Mutating an antibody Fv against an ArsR/SmtB family transcription factor

The target, an ArsR/SmtB family transcription factor from the Rhizobium/Agrobacterium group: MRDFTFHPKNASALLNLLAHPARLRVLELVSETEWDVNSLATAVGLKQSALSQHLKKLRDAELVETRRDRQTVLYFCRQEAVGKILKTLRALAHLQGEKRFRRD

The starting Fv: VH: QVQLQQSGPRLVRPSQTLSLTCAISGDSVDAQGKRWSWIRQSPSRGLEWLGRTYLVFFWNNDYAVSVKSRITVNPDTSRNQFTLQLNSVTPEDTALYYCARSSPNEENFFEPFDYWGQGTLVTVSS VL: QSALTQPASVSGSPGQSITISCTGTSSVVKYRDDFSWYQQHPDKAPKVLLYENNKRPSGVSSRFSGSKSGNTASLTISGLQAEDQADYHCSSRLNKYEWVFGGGTKLTVL

Structure prediction before any mutation:
């Protein structure tokens, strides 16, 4: 018997972690490539201290991982669930944009 | 305290499926931060990491490219164990198989293999 | 072949210090800059000695120390003892998904 099933508690915990604009943007970037903190802060438009707090939440939940490249720490996300959620959100936004164009 | 106890057949015929079980005590297969791996050892290739399973919101797997088409690693929370299945074996799969745990180090997110099973010598032979 | 290269064997006398090297290919060093070391006695499972190049888990003797210079990690055993006779393996991440081990080094205590 397989051990994994859809669990509302686990799904809710993941969605709650994603429920912040900065964390959504961070996850979008680190799911595509690896980022150091300085570059990521610039890309998200946050001060490093604010970004570090968001990264801590993501890292503590194991949603993002780190590796060391010399003196640099790089962040990345390998979670397939994140990619699928982001894809769905982009599809919903695209659908809304198509409706607006057609009404014009 | 943490102990990994392996079981499974020691002789497997070519083209069949190698199946091993690793029972966990002193920890849980679904514990946060833990990763559950299979590693094998042979004279010709030394230690070779094969794959792992772990729970981060959902069950995840990572597999070595060399075996990715043939390997499955599954957790079993009800028995607190995880299994290895390696399909279509050949004599080149003859090895001493280990299960092992790893954990992230919060400072560097590094995962050393800190607990190992006792090892199971599996021979693939006609 | 393995992306981590170790000497096949080293030897030393009781009380001496010995060093075992582990050299990564450029692809391993480019991705990962940290090494782990494992000790394996005959017919036993490996036991972690060092992680993050030079950090010791609780219960590992301070006689085991590590360093890294360029592409090469080193394990040093000081005050060599008979029970140190074993195989020693280095390890690192091969990429974001996989781990790799060196071929192992057999230490003989003369």
């Amino acid at each position: 018997m397989r051990d994994f099933t859809f669990h509302p508690k686990n799904a809710s915990a993941l969605l709650n972690l994603l429920a912040h604009p900065a964390r959504l943007r961070v996850l979008e970037l680190v799911s595509e490539t690896e980022w150091d903190v300085n570059s990521l802060a610039t890309a998200v438009g946050l001060k490093q201290s604010a970004l570090s707090q968001h990264l801590k939440k993501l890292r503590d939940a194991e949603l993002v991982e780190t590796r060391r490249d010399r003196q640099t720490v790089l962040y990345f996300c390998r979670q397939e669930a994140v990619g699928k959620i982001l894809k769905t959100l982009r599809a919903l936004a695209h659908l809304q944009g198509e409706k607006r164009f057609r009404r014009d | 305290q943490v102990q990994l106890q392996q079981s499974g057949p020691r002789l497997v015929r070519p083209s069949q499926t190698l199946s091993l079980t690793c029972a966990i005590s002193g920890d849980s297969v679904d514990a946060q931060g833990k990763r559950w791996s299979w590693i094998r050892q042979s004279p010709s290739r030394g230690l070779e990491w094969l794959g792992r399973t772990y729970l981060v919101f959902f069950w995840n797997n990572d597999y070595a490219v060399s075996v990715k088409s043939r390997i499955t690693v599954n957790p079993d929370t009800s028995r607190n164990q995880f299994t290895l299945q390696l399909n279509s074996v050949t004599p080149e799969d003859t090895a001493l198989y280990y299960c092992a745990r790893s954990s992230p180090n919060e400072e560097n997110f590094f995962e050393p293999f800190d607990y190992w099973g006792q090892g199971t010598l599996v021979t693939v032979s006609s | 072949q393995s992306a981590l290269t170790q000497p096949a064997s080293v030897s030393g006398s009781p009380g001496q210090s010995i060093t075992i090297s582990c050299t990564g290919t450029s692809s391993v060093v480019k991705y990962r800059d940290d090494f782990s070391w494992y000790q394996q006695h005959p017919d036993k499972a490996p036991k972690v000695l060092l992680y993050e190049n030079n950090k010791r888990p609780s219960g590992v003797s301070s006689r085991f120390s590590g360093s890294k210079s360029g592409n090469t990690a080193s394990l040093t055993i000081s005050g060599l003892q008979a029970e140190d006779q074993a195989d020693y393996h280095c390890s690192s991440r091969l990429n974001k998904y996989e781990w790799v081990f060196g071929g192992g080094t057999k230490l003989t205590v003369l």

The site spans helices, strands and loops of the target. Heavy-chain Phe57 lies against a hydrophobic patch formed by target Ala13, Leu14, Leu17, Ala61 and Leu63. Heavy-chain Arg35 and Asp62 form salt bridges with target Glu62 and Arg78, respectively, while CDR-H3 and CDR-L1 meet the target strand bearing Thr66 and Arg67.

Residues are numbered sequentially along each chain, and each mutant is compared with the parent sequence, the best design so far. All structures and binding effects here are computed, not measured.

Q: What does heavy-chain Phe58 to Ile do in CDR-H2?

A: Predicted binding is reduced. Ile still rests against target Ala81, but neighbouring heavy-chain Phe57 loses its backbone hydrogen bond to target Asn10. The β-branched side chain may shift the loop.

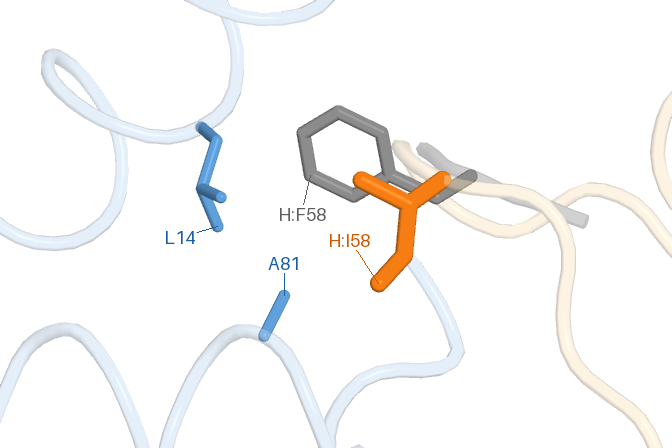
Heavy-chain Phe58 (gray, old) to Ile (orange, new), with target Leu14 and Ala81 (blue). Throughout, dashed lines are the polar contacts of just the one model drawn; a bond that most other predictions lack is treated as absent in the text.

Q: How does heavy-chain Asn108 to Asp fare in CDR-H3?

A: Computed binding goes down. Asn108 makes a backbone hydrogen bond to target Thr66, whereas Asp, similar in shape but charged, finds no lasting contact. Heavy-chain Tyr54 and Asp62 also lose their bonds to target Arg78, though light-chain Lys96 gains one to the backbone of target Cys77.

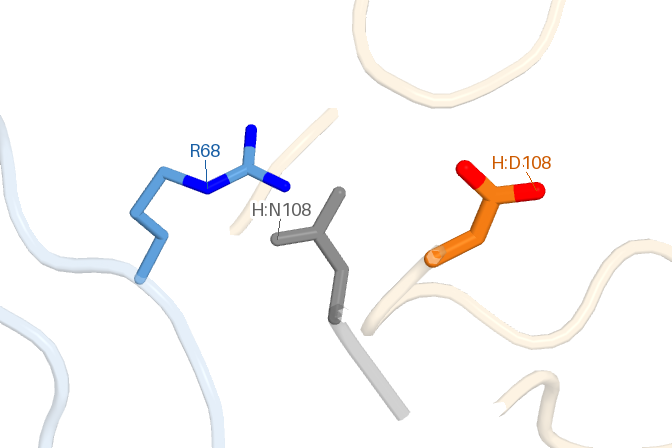
Heavy-chain Asn108 to Asp, with target Arg68.

Q: What about heavy-chain Asn108 to Glu?

A: This mutant is inferior by the score. Glu only grazes target Thr66, and the hydrogen bond from heavy-chain Tyr54 to target Arg78 disappears. Both acids forfeit the backbone bond, suggesting that negative charge suits this position poorly.

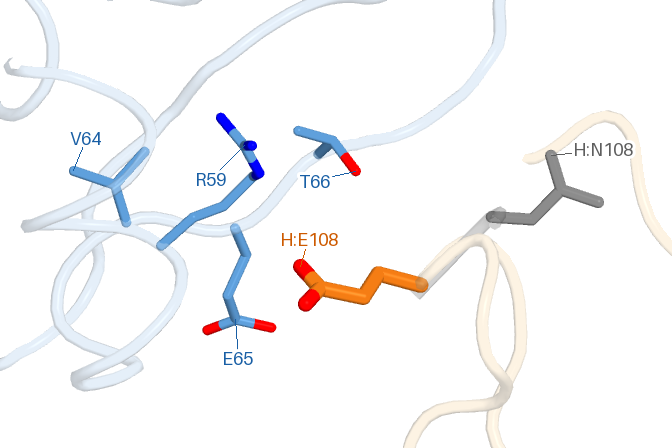
Heavy-chain Asn108 to Glu, with the parent overlaid on the new pose, beside target Arg59, Val64, Glu65 and Thr66.

Q: What follows from light-chain Asp33 to Arg in CDR-L1?

A: The Fv is less likely to bind, by the model. Asp brushes target Arg68, while Arg holds no stable contact, perhaps because the positive charges repel. Heavy-chain Gln32 also loses its hydrogen bond to target Asp60, and heavy-chain Val56 its contact with target Gln79.

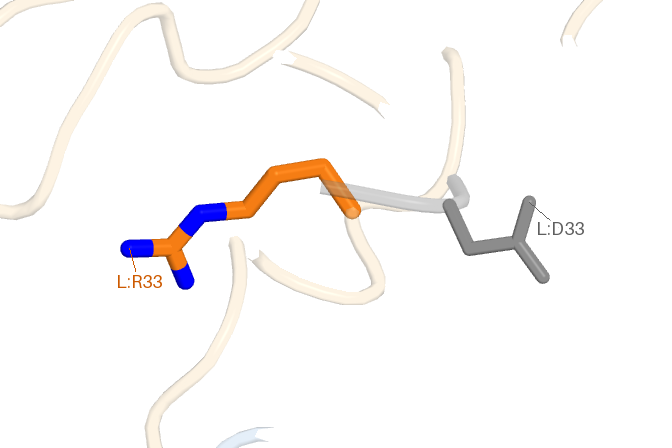
Light-chain Asp33 to Arg, with the parent overlaid on the new pose and no target residue near enough to draw.

Q: What does heavy-chain Gly33 to Phe do in CDR-H1?

A: Predicted binding is improved, and this mutant becomes the parent sequence. The backbone hydrogen bond to target Glu62 remains, and the ring now lies against target Asp60 and Glu62. Even acidic residues have carbon surfaces, and covering them probably helps. Heavy-chain Phe109 also gains contact with target Val64, and light-chain Lys30 a backbone hydrogen bond to target Arg67, although heavy-chain Glu106 nears the like charge of target Asp60.

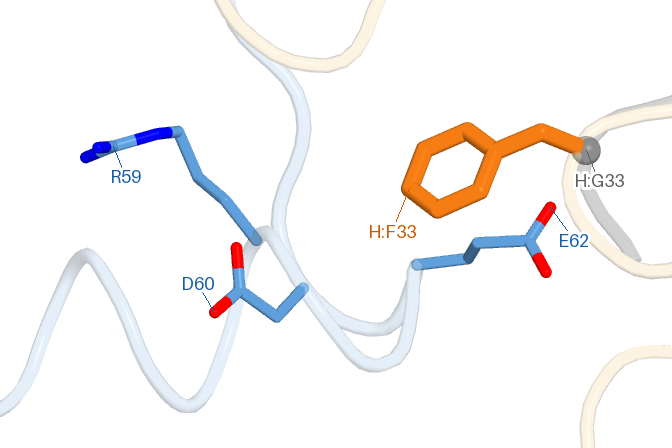
Heavy-chain Gly33 to Phe, with target Arg59, Asp60 and Glu62.

Q: How does heavy-chain Phe109 to Met, in CDR-H3, compare?

A: It is inferior by the score. In the parent sequence, the ring touches target Arg59, Val64 and Glu65; flexible Met settles against target Thr66 and Val73 instead. Light-chain Arg32 loses a hydrogen bond to the target Thr66 backbone, and heavy-chain Glu111 approaches target Glu65, a possible repulsion.

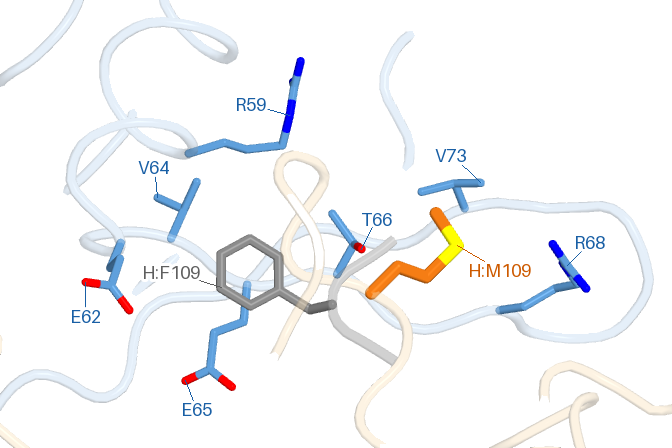
Heavy-chain Phe109 to Met, with target residues including Arg59, Val64, Glu65, Thr66 and Val73.

Q: And heavy-chain Phe109 to Leu?

A: Computed binding falls. Leu shifts to target Thr66 and Arg67, and heavy-chain Glu111 again nears target Glu65. Heavy-chain Asn108 picks up contacts with target Val64 and Glu65, apparently without compensating. Hydrophobicity alone does not seem to replace the ring.

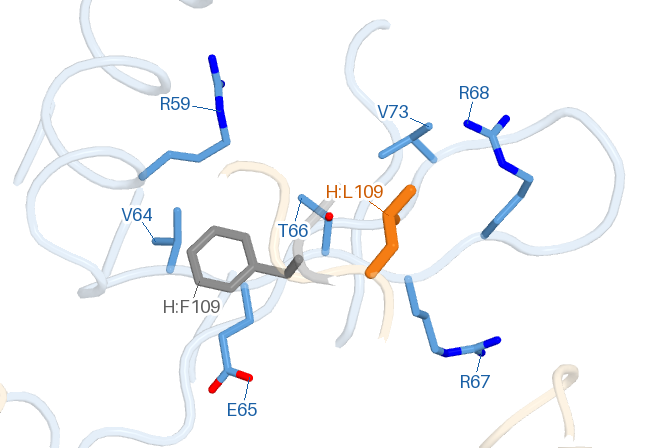
Heavy-chain Phe109 to Leu, with target residues including Val64, Glu65, Thr66 and Arg67.

Q: What happens with heavy-chain Pro104 to Arg in CDR-H3?

A: The model makes binding less likely. Pro has no persistent target contact, while Arg forms a salt bridge with target Glu62 and a hydrogen bond to the target Arg59 backbone. However, heavy-chain Phe109 leaves target Arg59 and Val64 for Arg67 and Arg68. Proline's rigidity may be worth more than the added bonds.

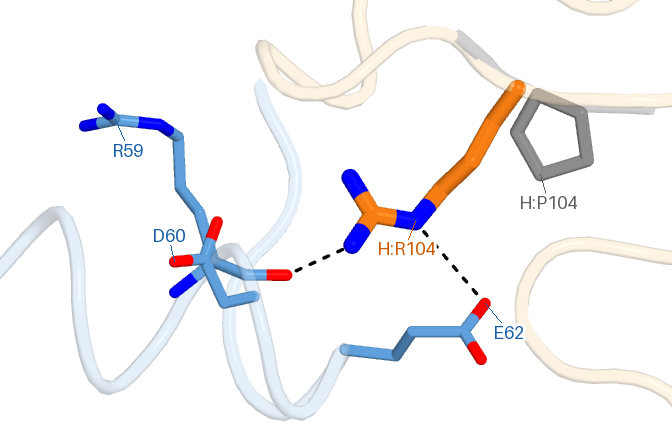
Heavy-chain Pro104 to Arg, with target Arg59, Asp60 and Glu62.

Q: How does heavy-chain Tyr54 to Phe fare in CDR-H2?

A: Computed binding goes up, and the mutation joins heavy-chain Phe33 in the parent sequence. Removing the hydroxyl removes a hydrogen bond to target Arg78, leaving the ring in faint contact with target Arg78 and Gln79. The contacts do not explain the gain.

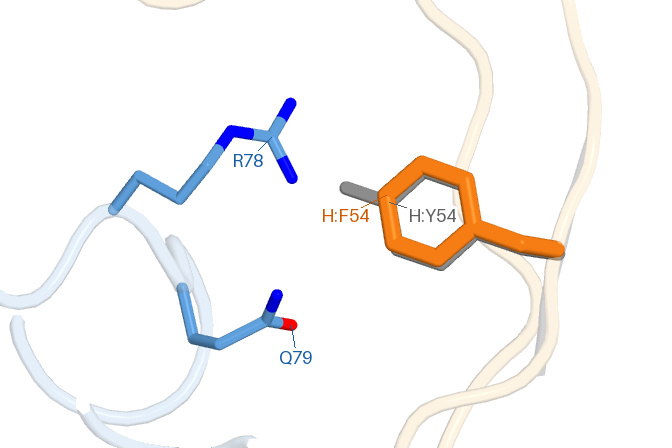
Heavy-chain Tyr54 to Phe, with target Arg78 and Gln79.

Q: What does heavy-chain Phe109 to Met do in this new parent sequence?

A: Predicted binding is again reduced. Met trades target Val64 and Glu65 for Thr66, much as before, and a new contact between light-chain Asp33 and target Arg70 does not appear to offset that.

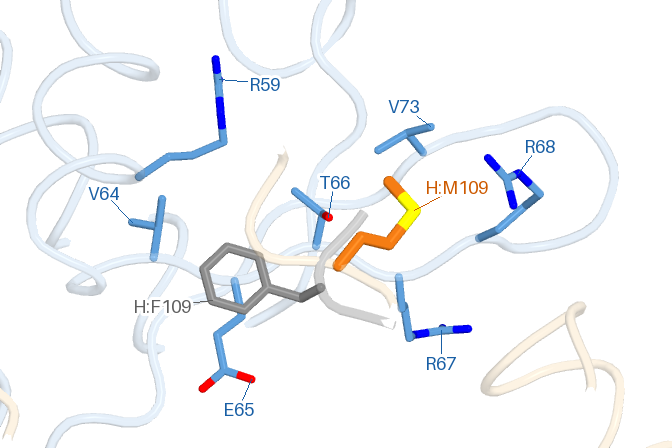
Heavy-chain Phe109 to Met, with target residues including Val64, Glu65 and Thr66.

Q: What is the effect of heavy-chain Phe33 to Ser in CDR-H1?

A: By the score, Ser is inferior. It keeps the backbone hydrogen bond to target Glu62 and adds one from its side chain, but gives up the ring's packing against target Asp60 and Glu62. Heavy-chain Phe109 also slips off target Val64, and heavy-chain Arg35 nears target Arg78. With Gly and Ser both behind Phe, covering surface seems to matter here.

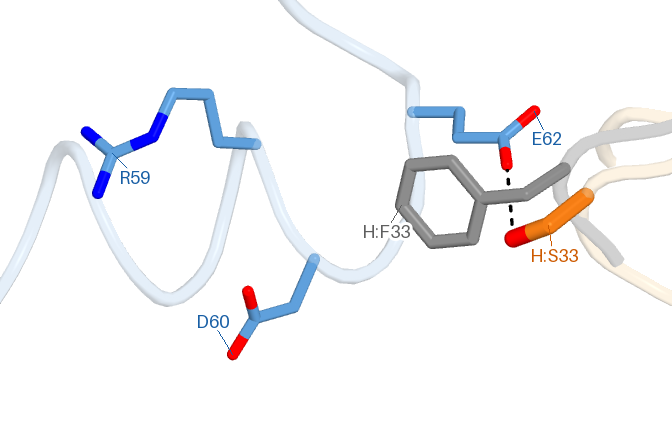
Heavy-chain Phe33 to Ser, with target Arg59, Asp60 and Glu62.

Q: What about heavy-chain Phe109 to Ser?

A: Computed binding drops. Ser touches target Thr66 and hydrogen-bonds to it through both backbone and side chain, but abandons target Val64 and Glu65. Polar bonds again seem a poor exchange for aromatic packing.

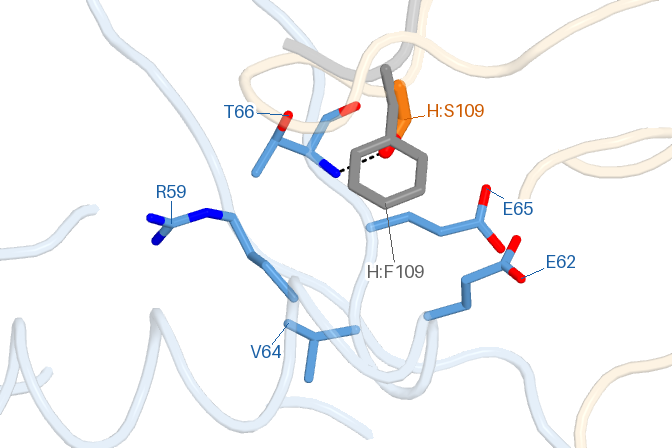
Heavy-chain Phe109 to Ser, with target Arg59, Glu62, Val64, Glu65 and Thr66.

Q: How does heavy-chain Arg35 to Lys, in CDR-H1, compare?

A: Predicted binding is greatly reduced. Arg forms the salt bridge with target Glu62; with Lys, the model cannot place the Fv reliably, so the new contacts are unknown. Since the charge is retained, the reach and forked hydrogen-bonding tip of Arg may be what count.

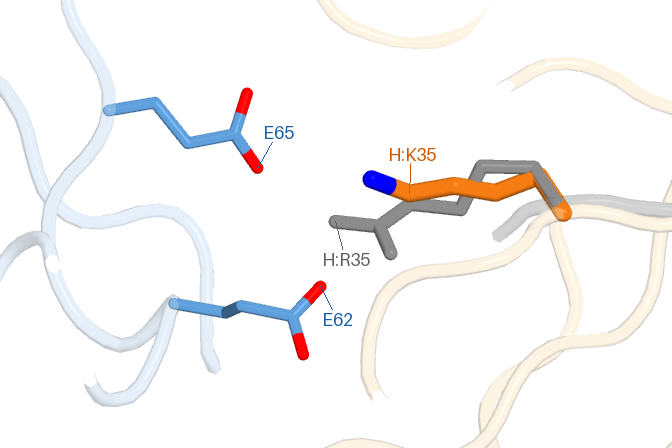
Heavy-chain Arg35 to Lys, with the mutant overlaid on the parent's pose, beside target Glu62 and Glu65.

Q: What follows from heavy-chain Phe54 to Ser in CDR-H2?

A: This mutant is far less likely to bind, by the model, and its placement on the target is uncertain. Phe only skims target Arg78 and Gln79, yet both Phe and Tyr support a defined interface. The ring may brace the surrounding binder residues.

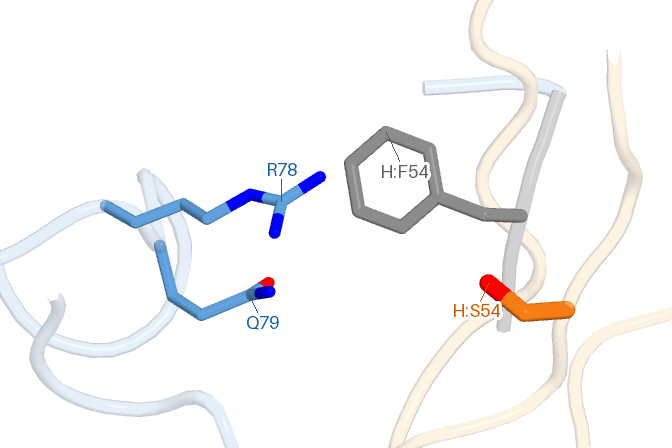
Heavy-chain Phe54 to Ser, with target Arg78 and Gln79.

Q: What does light-chain Tyr97 to Leu do in CDR-L3?

A: It lowers computed binding. Tyr lies against target Arg78, which Leu hardly reaches, although light-chain Lys96 gains a backbone hydrogen bond to that residue. An aromatic face probably suits the flat, charged end of arginine better.

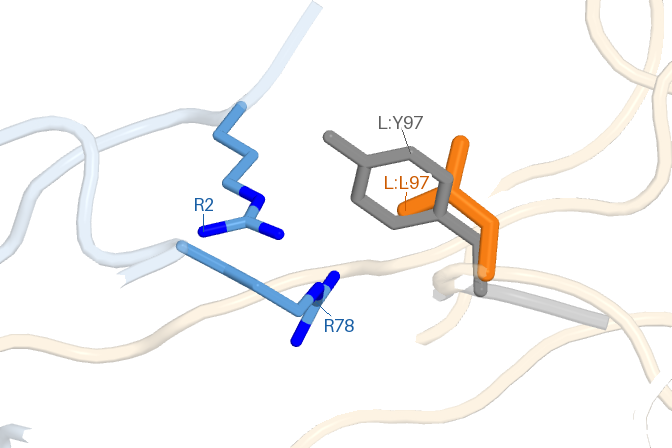
Light-chain Tyr97 to Leu, with target Arg2 and Arg78.

Q: How does heavy-chain Phe109 to Pro fare?

A: It is far inferior by the score. Packing against target Val64 and Glu65 gives way to a glancing contact with target Thr66, to which heavy-chain Glu107 loses its backbone hydrogen bond. Proline may distort the loop, outweighing a new salt bridge between heavy-chain Glu106 and target Arg59.

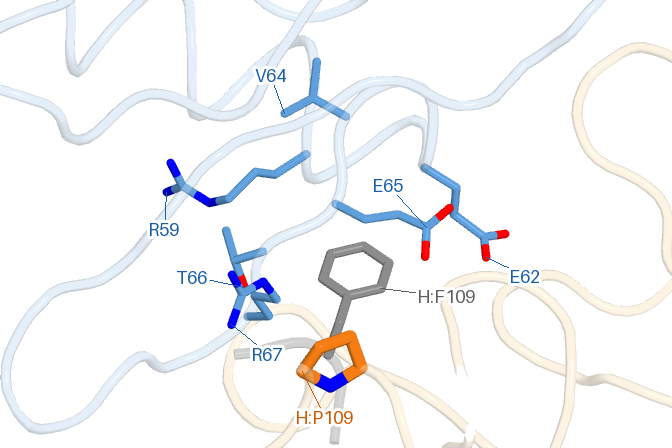
Heavy-chain Phe109 to Pro, with target residues including Arg59, Val64, Glu65 and Thr66.

Q: What happens with heavy-chain Glu107 to Ser in CDR-H3?

A: Predicted binding is essentially unchanged, and the parent sequence is kept. The backbone hydrogen bond to target Thr66 is replaced by marginal contact with target Arg59 and Thr66, so that bond alone seems dispensable.

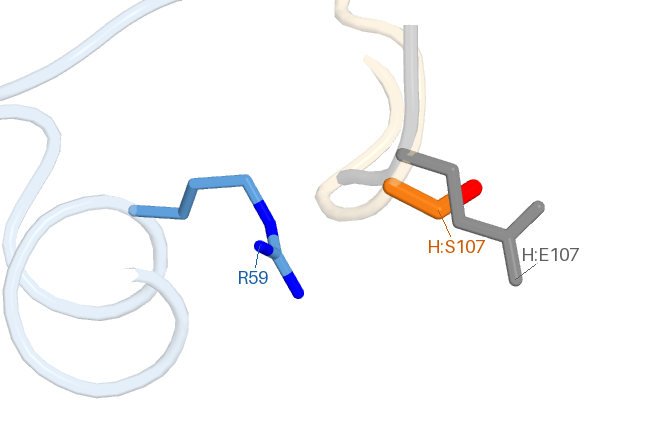
Heavy-chain Glu107 to Ser, with target Arg59.

The best design carries heavy-chain Gly33 to Phe and Tyr54 to Phe. Its predicted binding is greatly improved over the start, with moderate confidence in the modelled interface.

Its sequence: VH: QVQLQQSGPRLVRPSQTLSLTCAISGDSVDAQFKRWSWIRQSPSRGLEWLGRTFLVFFWNNDYAVSVKSRITVNPDTSRNQFTLQLNSVTPEDTALYYCARSSPNEENFFEPFDYWGQGTLVTVSS VL: QSALTQPASVSGSPGQSITISCTGTSSVVKYRDDFSWYQQHPDKAPKVLLYENNKRPSGVSSRFSGSKSGNTASLTISGLQAEDQADYHCSSRLNKYEWVFGGGTKLTVL

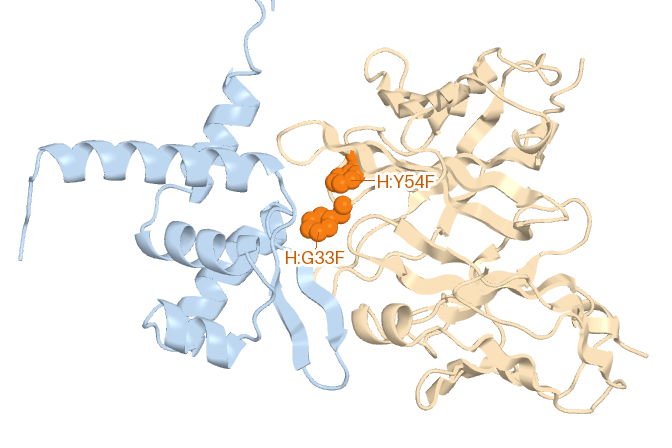
The final complex, with the target pale blue, the Fv pale orange, and heavy-chain Phe33 and Phe54 as orange spheres.

Against this target, the predictions favor aromatic side chains around a charged site: heavy-chain Phe33 against target Asp60 and Glu62, heavy-chain Phe109 against target Val64 and Glu65, and light-chain Tyr97 against target Arg78. They favor Arg at heavy-chain position 35 to pair with target Glu62, and a ring at heavy-chain position 54, preferably Phe. Heavy-chain Phe58, Pro104 and Asn108 also outperform their tested replacements. Heavy-chain Phe57 on the hydrophobic patch and the heavy-chain Asp62 salt bridge to target Arg78 remain in the final interface, though neither is tested by mutation.

The predictions weigh most heavily against heavy-chain Lys35, Ser54 and Pro109. They also disfavor acids at heavy-chain position 108, Arg at light-chain position 33, and extra hydrogen bonds gained at the expense of a well-seated ring.